User: The target is an ABM domain-containing protein from Eisenbacteria bacterium: MLVIVWEFVVKPERSEDFESLYREDGAWAELFRESPGFVSTTLMKDLKLPLRYMVADRWTSEEAFEEFKRSHAERYQALDLRCQRFTERETELGRFDFVH

The starting antibody Fv, numbered sequentially along each chain, is: VH: EVQLQESGPSLVKPSQTLSLTCSVTGDSITSGYWSWIRKFPGNKLEYMGYISKFGLTSYHPSLKSRISITRDTSKNQHYLQLSSVTTEDTATYYCANLLKGYWGEGTLVTVSA VL: DIVLTQSPATLSVTPGDSVSLSCRASQSVEYMLHWYQQKSHESPRLLIKYEDELQSGIPSRFSGSGSGTDFTLSINSVETEDFGMYFCQQFETPKLTFGGGTKLEIK

In silico complex, binder last:
């Protein structure tokens, strides 16, 4: 089970737009669900820094995520380009195995 | 301050491969979308393609059979190769980050026998 | 491919005039449209992001409007430094395209 963790810093007054795209039933989740390897996405807001968010994306494997990126490259990047309107910074913090 | 600088030959013969380097300072090429654009005589801009922060490429359909964009993240450089050039490929070539509005100064490449 | 059609191709004006430059897309690009200025012997300069977001350092006489398929760059009271080429660009698909440009020149 792969978990990819992202940090986002959102532009002032863009939190609603950002949240609508990144929440578990938003545009990213809708795109990812086209892959049988996608498990879930979780959006978390920093309690101390109101424009800072974390996203955890869960995939069955790294191979499944890489295959999704190849097969959906155009739509993946088109959505990323759209989303950049709402963020100051987007950082992949790391990739992890899920440990029970 | 972010700076982009194109380098490569200013003269290329027909049927050869045009090769250009974009050197980026002040930002990482693993962040954002890094493009090549050319300006033809007559002030027409043509988007050629990009390599993204994901290492994925996108190319203008008319160039897809002849274009390659690659990168070396350790040198913070990305590269354009355009094969089988003709005199119609004579243009000023720019590297850019179109989303952030960063542009190189451009380099004139002439394709001539 | 999304074709961007700019009109007019050339616009001749006197400094102090107010003008509008048109960009029409062959299909909707929503808000994914930028405007660039390019003066002779210079690299293009980003004026407007996302149809209407004026960039830092760009004079407030510039503004963008429109949505979907029809976009306008407006210049209130043109100044002599504003003459040059203006391009629209779309990001709706990863296969980005530029418009053919409008040349703004002195009358």

Model: Every structure and outcome here is a prediction, not a measurement.

User: The first trial pairs light Y50H and P94V. Tyr50 rests against target Arg85, and Pro94 against Glu74 and Ala78. What happens?

Model: The pair ranks worse. His50 still meets Arg85, while Val94 trades Ala78 for Gln77. Salt bridges to target Glu90 and Arg82 disappear elsewhere, which may explain the drop.

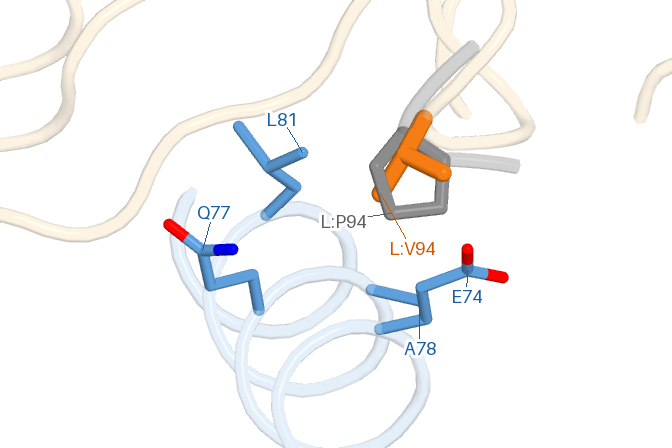
Light P94V near target Glu74, Gln77, Ala78 and Leu81, with the old side chain gray, the new orange and the target blue. The close-ups each come from a single predicted structure, whose polar contacts are dashed; the description keeps to bonds found in a majority of the models.

User: What about heavy Y50R with light M32E? Tyr50 hydrogen-bonds to target Gln77, and Met32 lies against Leu81 and Arg82.

Model: The modelled interaction gets much weaker. Both new residues only graze the target, and salt bridges to Arg82 are lost. Charges probably suit the surroundings of greasy Leu81 poorly.

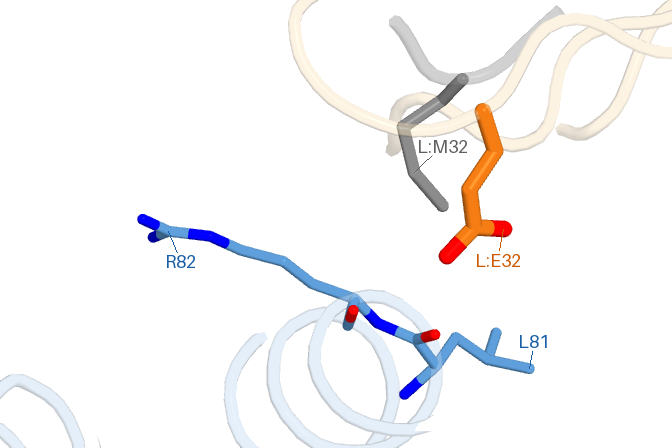
Light M32E beside target Leu81 and Arg82.

User: And heavy Y50L with L56I, where both original residues touch target Gln77?

Model: That underperforms in silico. Leu50 makes no lasting contact and cannot offer a side-chain hydrogen bond, while Ile56 shifts to target Ala73. Letting go of Gln77 is the likely cost.

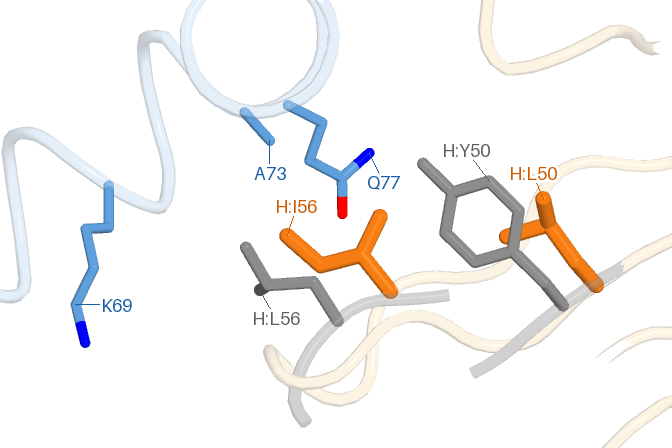
Heavy Y50L and L56I near target Lys69, Ala73 and Gln77.

User: Heavy Leu99 contacts target Leu81, while light Tyr31 meets Arg85 and bonds to Arg82's backbone. How do heavy L99R and light Y31H fare?

Model: They are expected to reduce affinity. Arg99 gains hydrogen bonds and a salt bridge to target Glu90 but leaves Leu81, and His31 drops the Arg82 bond. The new polar contacts apparently cannot compensate.

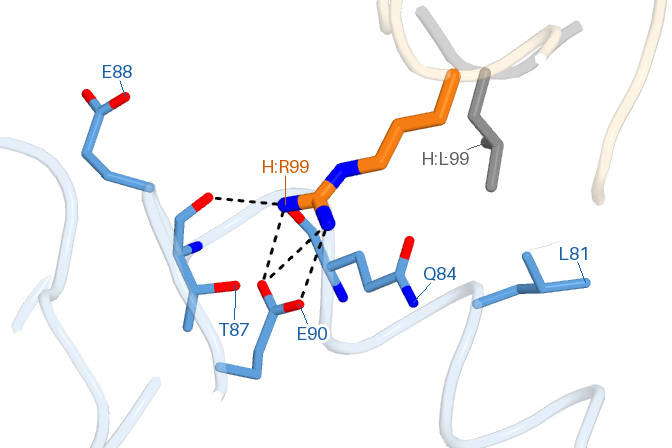
Heavy L99R among target Leu81, Gln84, Thr87, Glu88 and Glu90.

User: Next come heavy S31T and Y50H. Ser31 has no stable contact, and Tyr50 bonds to target Gln77.

Model: This outperforms the start in silico and becomes the best design so far. His50 keeps the bond with a smaller ring, and Thr31 brushes target Glu90. These small changes don't clearly explain the gain.

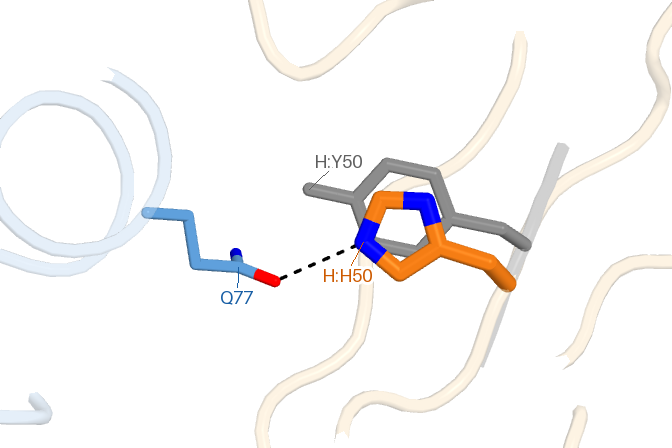
Heavy Y50H beside target Gln77.

User: What of heavy Y33M with light E30I? Tyr33 covers target Gln77, Asp80 and Leu81, hydrogen-bonding to Asp80, and Glu30 pairs with Arg82.

Model: The ranking is about level, so neither is kept. Met33 retains only Leu81, and Ile30 holds Arg82 through a backbone hydrogen bond. The lost polar contacts seem dispensable here.

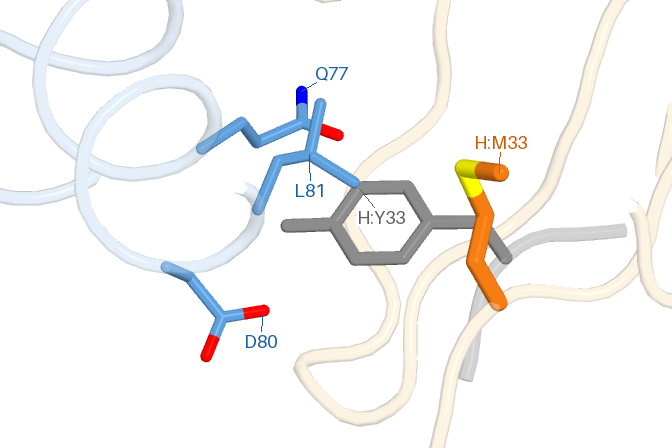
Heavy Y33M near target Gln77, Asp80 and Leu81.

User: Consider heavy F54E and L99Y with light E30D. Phe54 sits against target Trp6, Tyr76 and Asp80, Leu99 against Leu81 and Gln84, and Glu30 bridges to Arg82.

Model: The design is less likely to bind, by the model. Asp30 keeps its bridge. Glu54 pairs with target Lys69 but leaves Trp6 and approaches the like-charged Glu92, and Tyr99 leaves Leu81. Repulsion and lost hydrophobic contact may both matter.

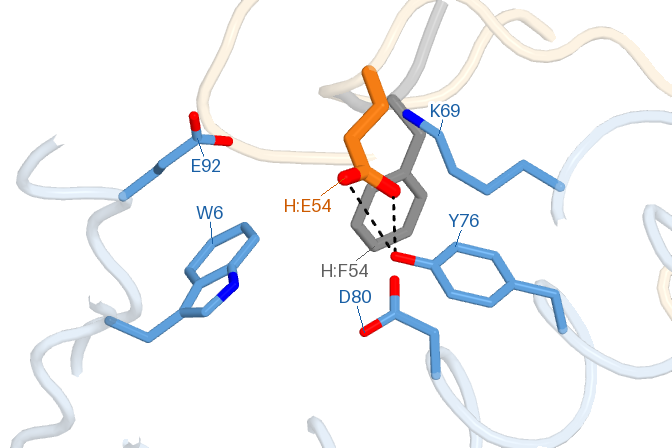
Heavy F54E among target Trp6, Lys69, Tyr76, Asp80 and Glu92.

User: How about heavy K53Q and F54W? Lys53 forms salt bridges with target Asp80 and Glu90, next to Phe54 on Trp6 and Tyr76.

Model: They rank far worse. Neutral Gln53 forfeits both bridges, and the bulkier Trp54 loses target Trp6. That acidic pair probably needs a positive partner, though either mutation could be responsible.

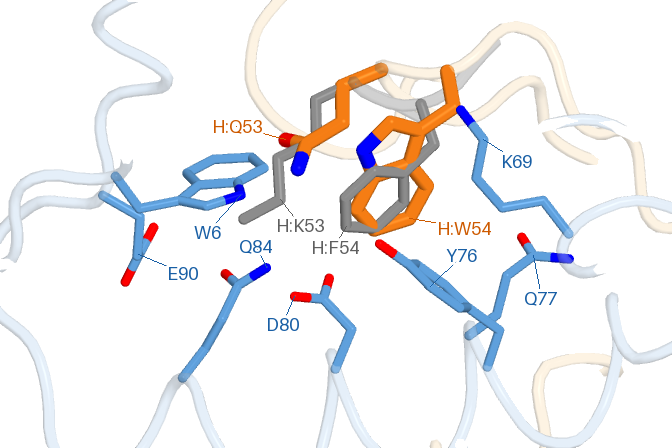
Heavy K53Q and F54W near target Trp6, Lys69, Tyr76, Asp80 and Glu90.

User: Suppose the same Lys53 changes through heavy K53R, along with heavy T57M, where Thr57 just skims target Gln77.

Model: Predicted affinity is essentially unchanged, and neither is kept. Arg53 preserves both bridges, and Met57 remains peripheral. This suggests either long, positive side chain can serve at 53.

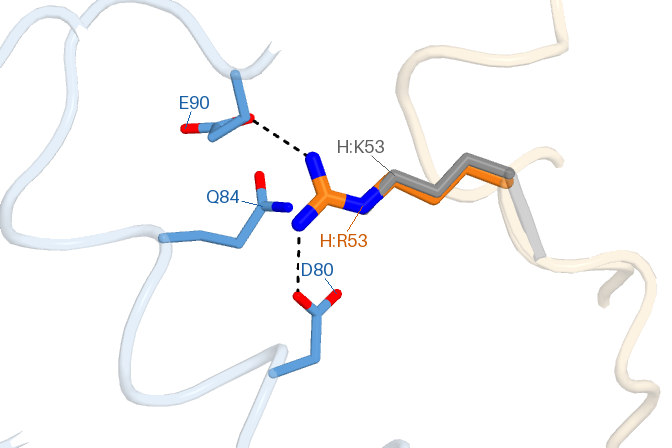
Heavy K53R with target Asp80, Gln84 and Glu90.

User: What do heavy Y33F and light P94L do? Tyr33 bonds to target Asp80 beside Leu81, and Pro94 touches Glu74, Gln77 and Ala78.

Model: The modelled interaction gets stronger, making this the best design so far. Phe33 gives up the hydrogen bond but adds target Gln84, while Leu94 keeps proline's partners. Heavy Thr31 and Lys53 also settle against target Trp6. Better nonpolar fit is plausible, though the credit cannot be divided.

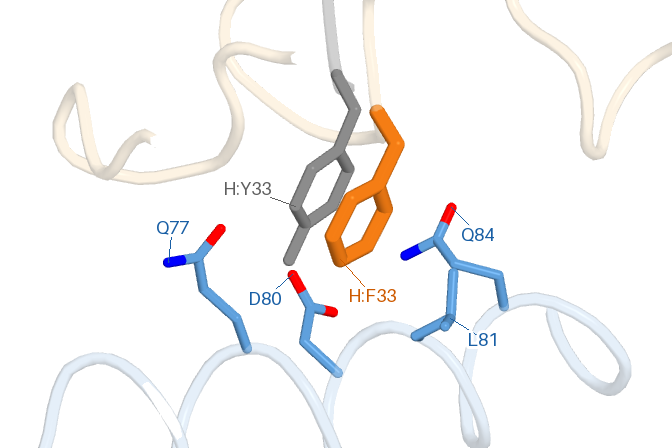
Heavy Y33F against target Gln77, Asp80, Leu81 and Gln84.

User: Now take heavy H50Y and light M32Y. His50 bonds to target Gln77, and Met32 leans on Arg82.

Model: Together they underperform badly in silico. Tyr32 adds a bond to Arg82's backbone, but Tyr50 scarcely reaches Gln77, and heavy Phe33 loses that contact too. The larger ring at 50 may fit this background poorly.

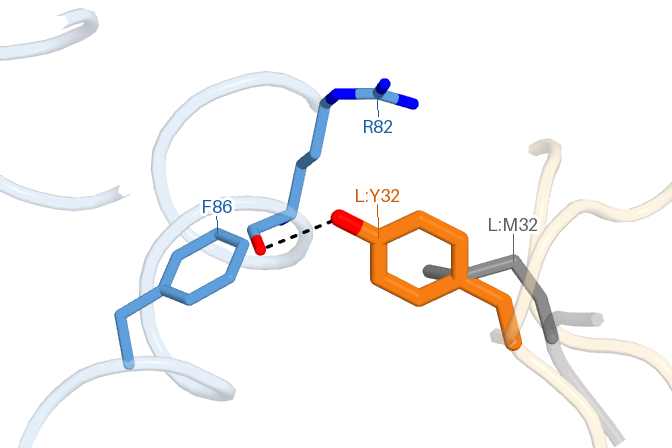
Light M32Y near target Arg82 and Phe86.

User: And light M32Y with heavy S52A and light Q55E? Met32 leans on target Arg82, Ser52 bonds to Gln77, and Gln55 has no regular contact.

Model: These are expected to enhance affinity, and all three enter the best design so far. Tyr32 both lies against Arg82 and hydrogen-bonds to it, a plausible source of the gain. Ala52 loses its bond, and Glu55 stays off the target. This hints that H50Y drove the previous loss.

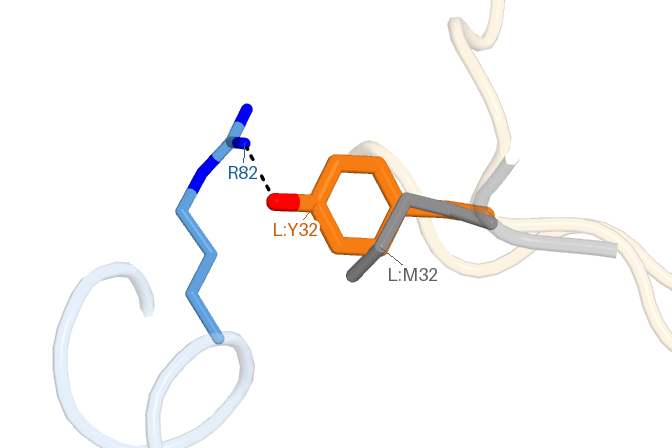
Light M32Y beside target Arg82.

User: What follows from heavy K53L and F54I? Lys53 bridges target Asp80 and Glu90, and Phe54 nestles among Trp6, Phe65, Lys69 and Tyr76.

Model: Binding becomes much less likely, by the model. Both still touch Tyr76, but Leu53 cannot form salt bridges, and Ile54 misses Trp6 and Phe65. Greasiness alone seems a poor substitute for charge and an aromatic ring.

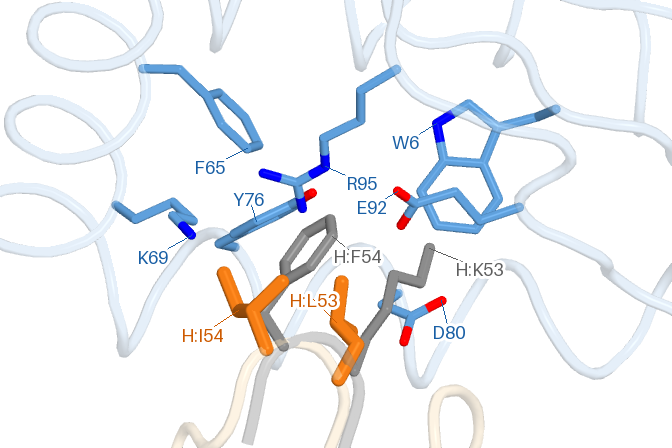
Heavy K53L and F54I near target Trp6, Phe65, Lys69, Tyr76, Asp80 and Glu92.

User: Heavy Leu56 touches target Gln77, and light Tyr32 holds Arg82. What about heavy L56I with light Y32G?

Model: That ranks worse. Ile56 keeps Gln77 and adds Ala73, whereas Gly32, lacking a side chain, loses Arg82. The missing ring is the likelier cause, although L56I is never tested alone.

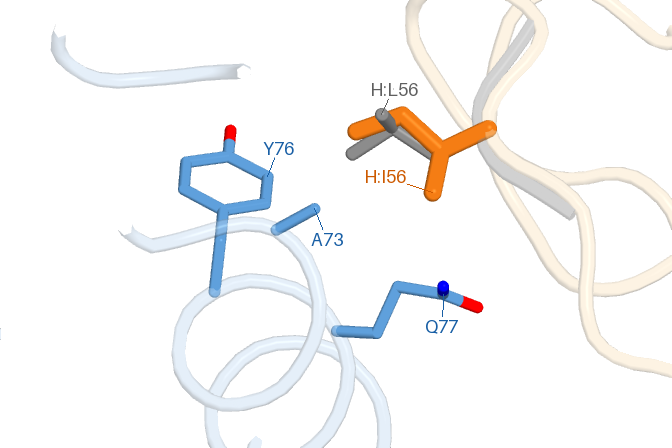
Heavy L56I near target Ala73, Tyr76 and Gln77.

User: And heavy F33L with light Y50Q? Phe33 spans target Gln77, Asp80, Leu81 and Gln84, while Tyr50 lies along Arg85 and bonds to its backbone.

Model: The expected affinity falls sharply. Both replacements make only glancing contact, and light Glu53 loses its bridge to target Arg85. Broad rings probably cover these helical surfaces better.

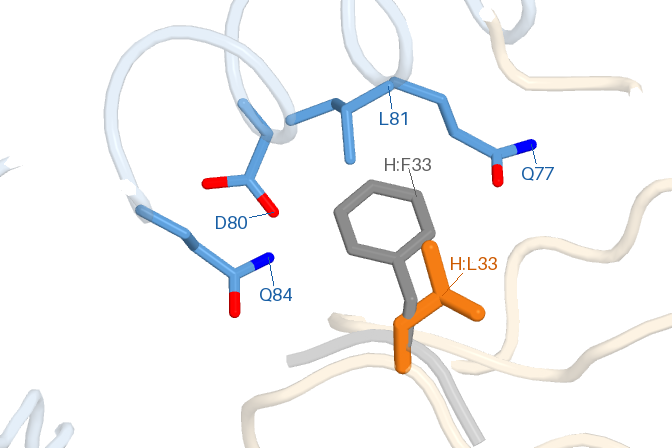
Heavy F33L near target Gln77, Asp80, Leu81 and Gln84.

User: Which design comes out best overall?

Model: The one carrying heavy S31T, Y33F, Y50H and S52A with light M32Y, Q55E and P94L. It ranks far better than the start, with a confidently predicted interface: VH: EVQLQESGPSLVKPSQTLSLTCSVTGDSITTGFWSWIRKFPGNKLEYMGHIAKFGLTSYHPSLKSRISITRDTSKNQHYLQLSSVTTEDTATYYCANLLKGYWGEGTLVTVSA VL: DIVLTQSPATLSVTPGDSVSLSCRASQSVEYYLHWYQQKSHESPRLLIKYEDELESGIPSRFSGSGSGTDFTLSINSVETEDFGMYFCQQFETLKLTFGGGTKLEIK

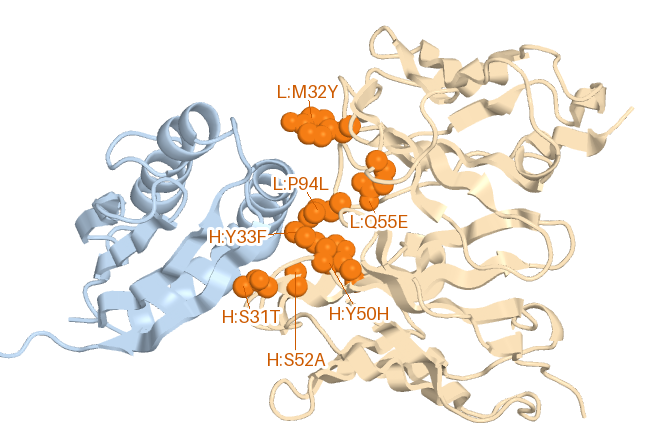
The final complex, with the target pale blue, the binder pale orange and the mutated side chains as orange spheres.

User: What does this target want from a binder?

Model: The predictions favor nonpolar cover around target Leu81, supplied by heavy Phe33 and Leu99 and light Phe91 and Leu94. They also favor histidine at heavy 50 bonding to target Gln77, lysine or arginine at heavy 53 for Asp80 and Glu90, and phenylalanine at heavy 54 among Trp6, Phe65 and Tyr76.

Target Arg82 and Arg85 suit tyrosines at light 31, 32 and 50, flanked by glutamates at light 53, 92 and, less critically, 30.

Avoid neutralizing heavy 53, putting charges against target Leu81 or acid near target Glu92, and stripping the rings that meet the arginines. Because the mutations come in groups, these preferences remain inferences.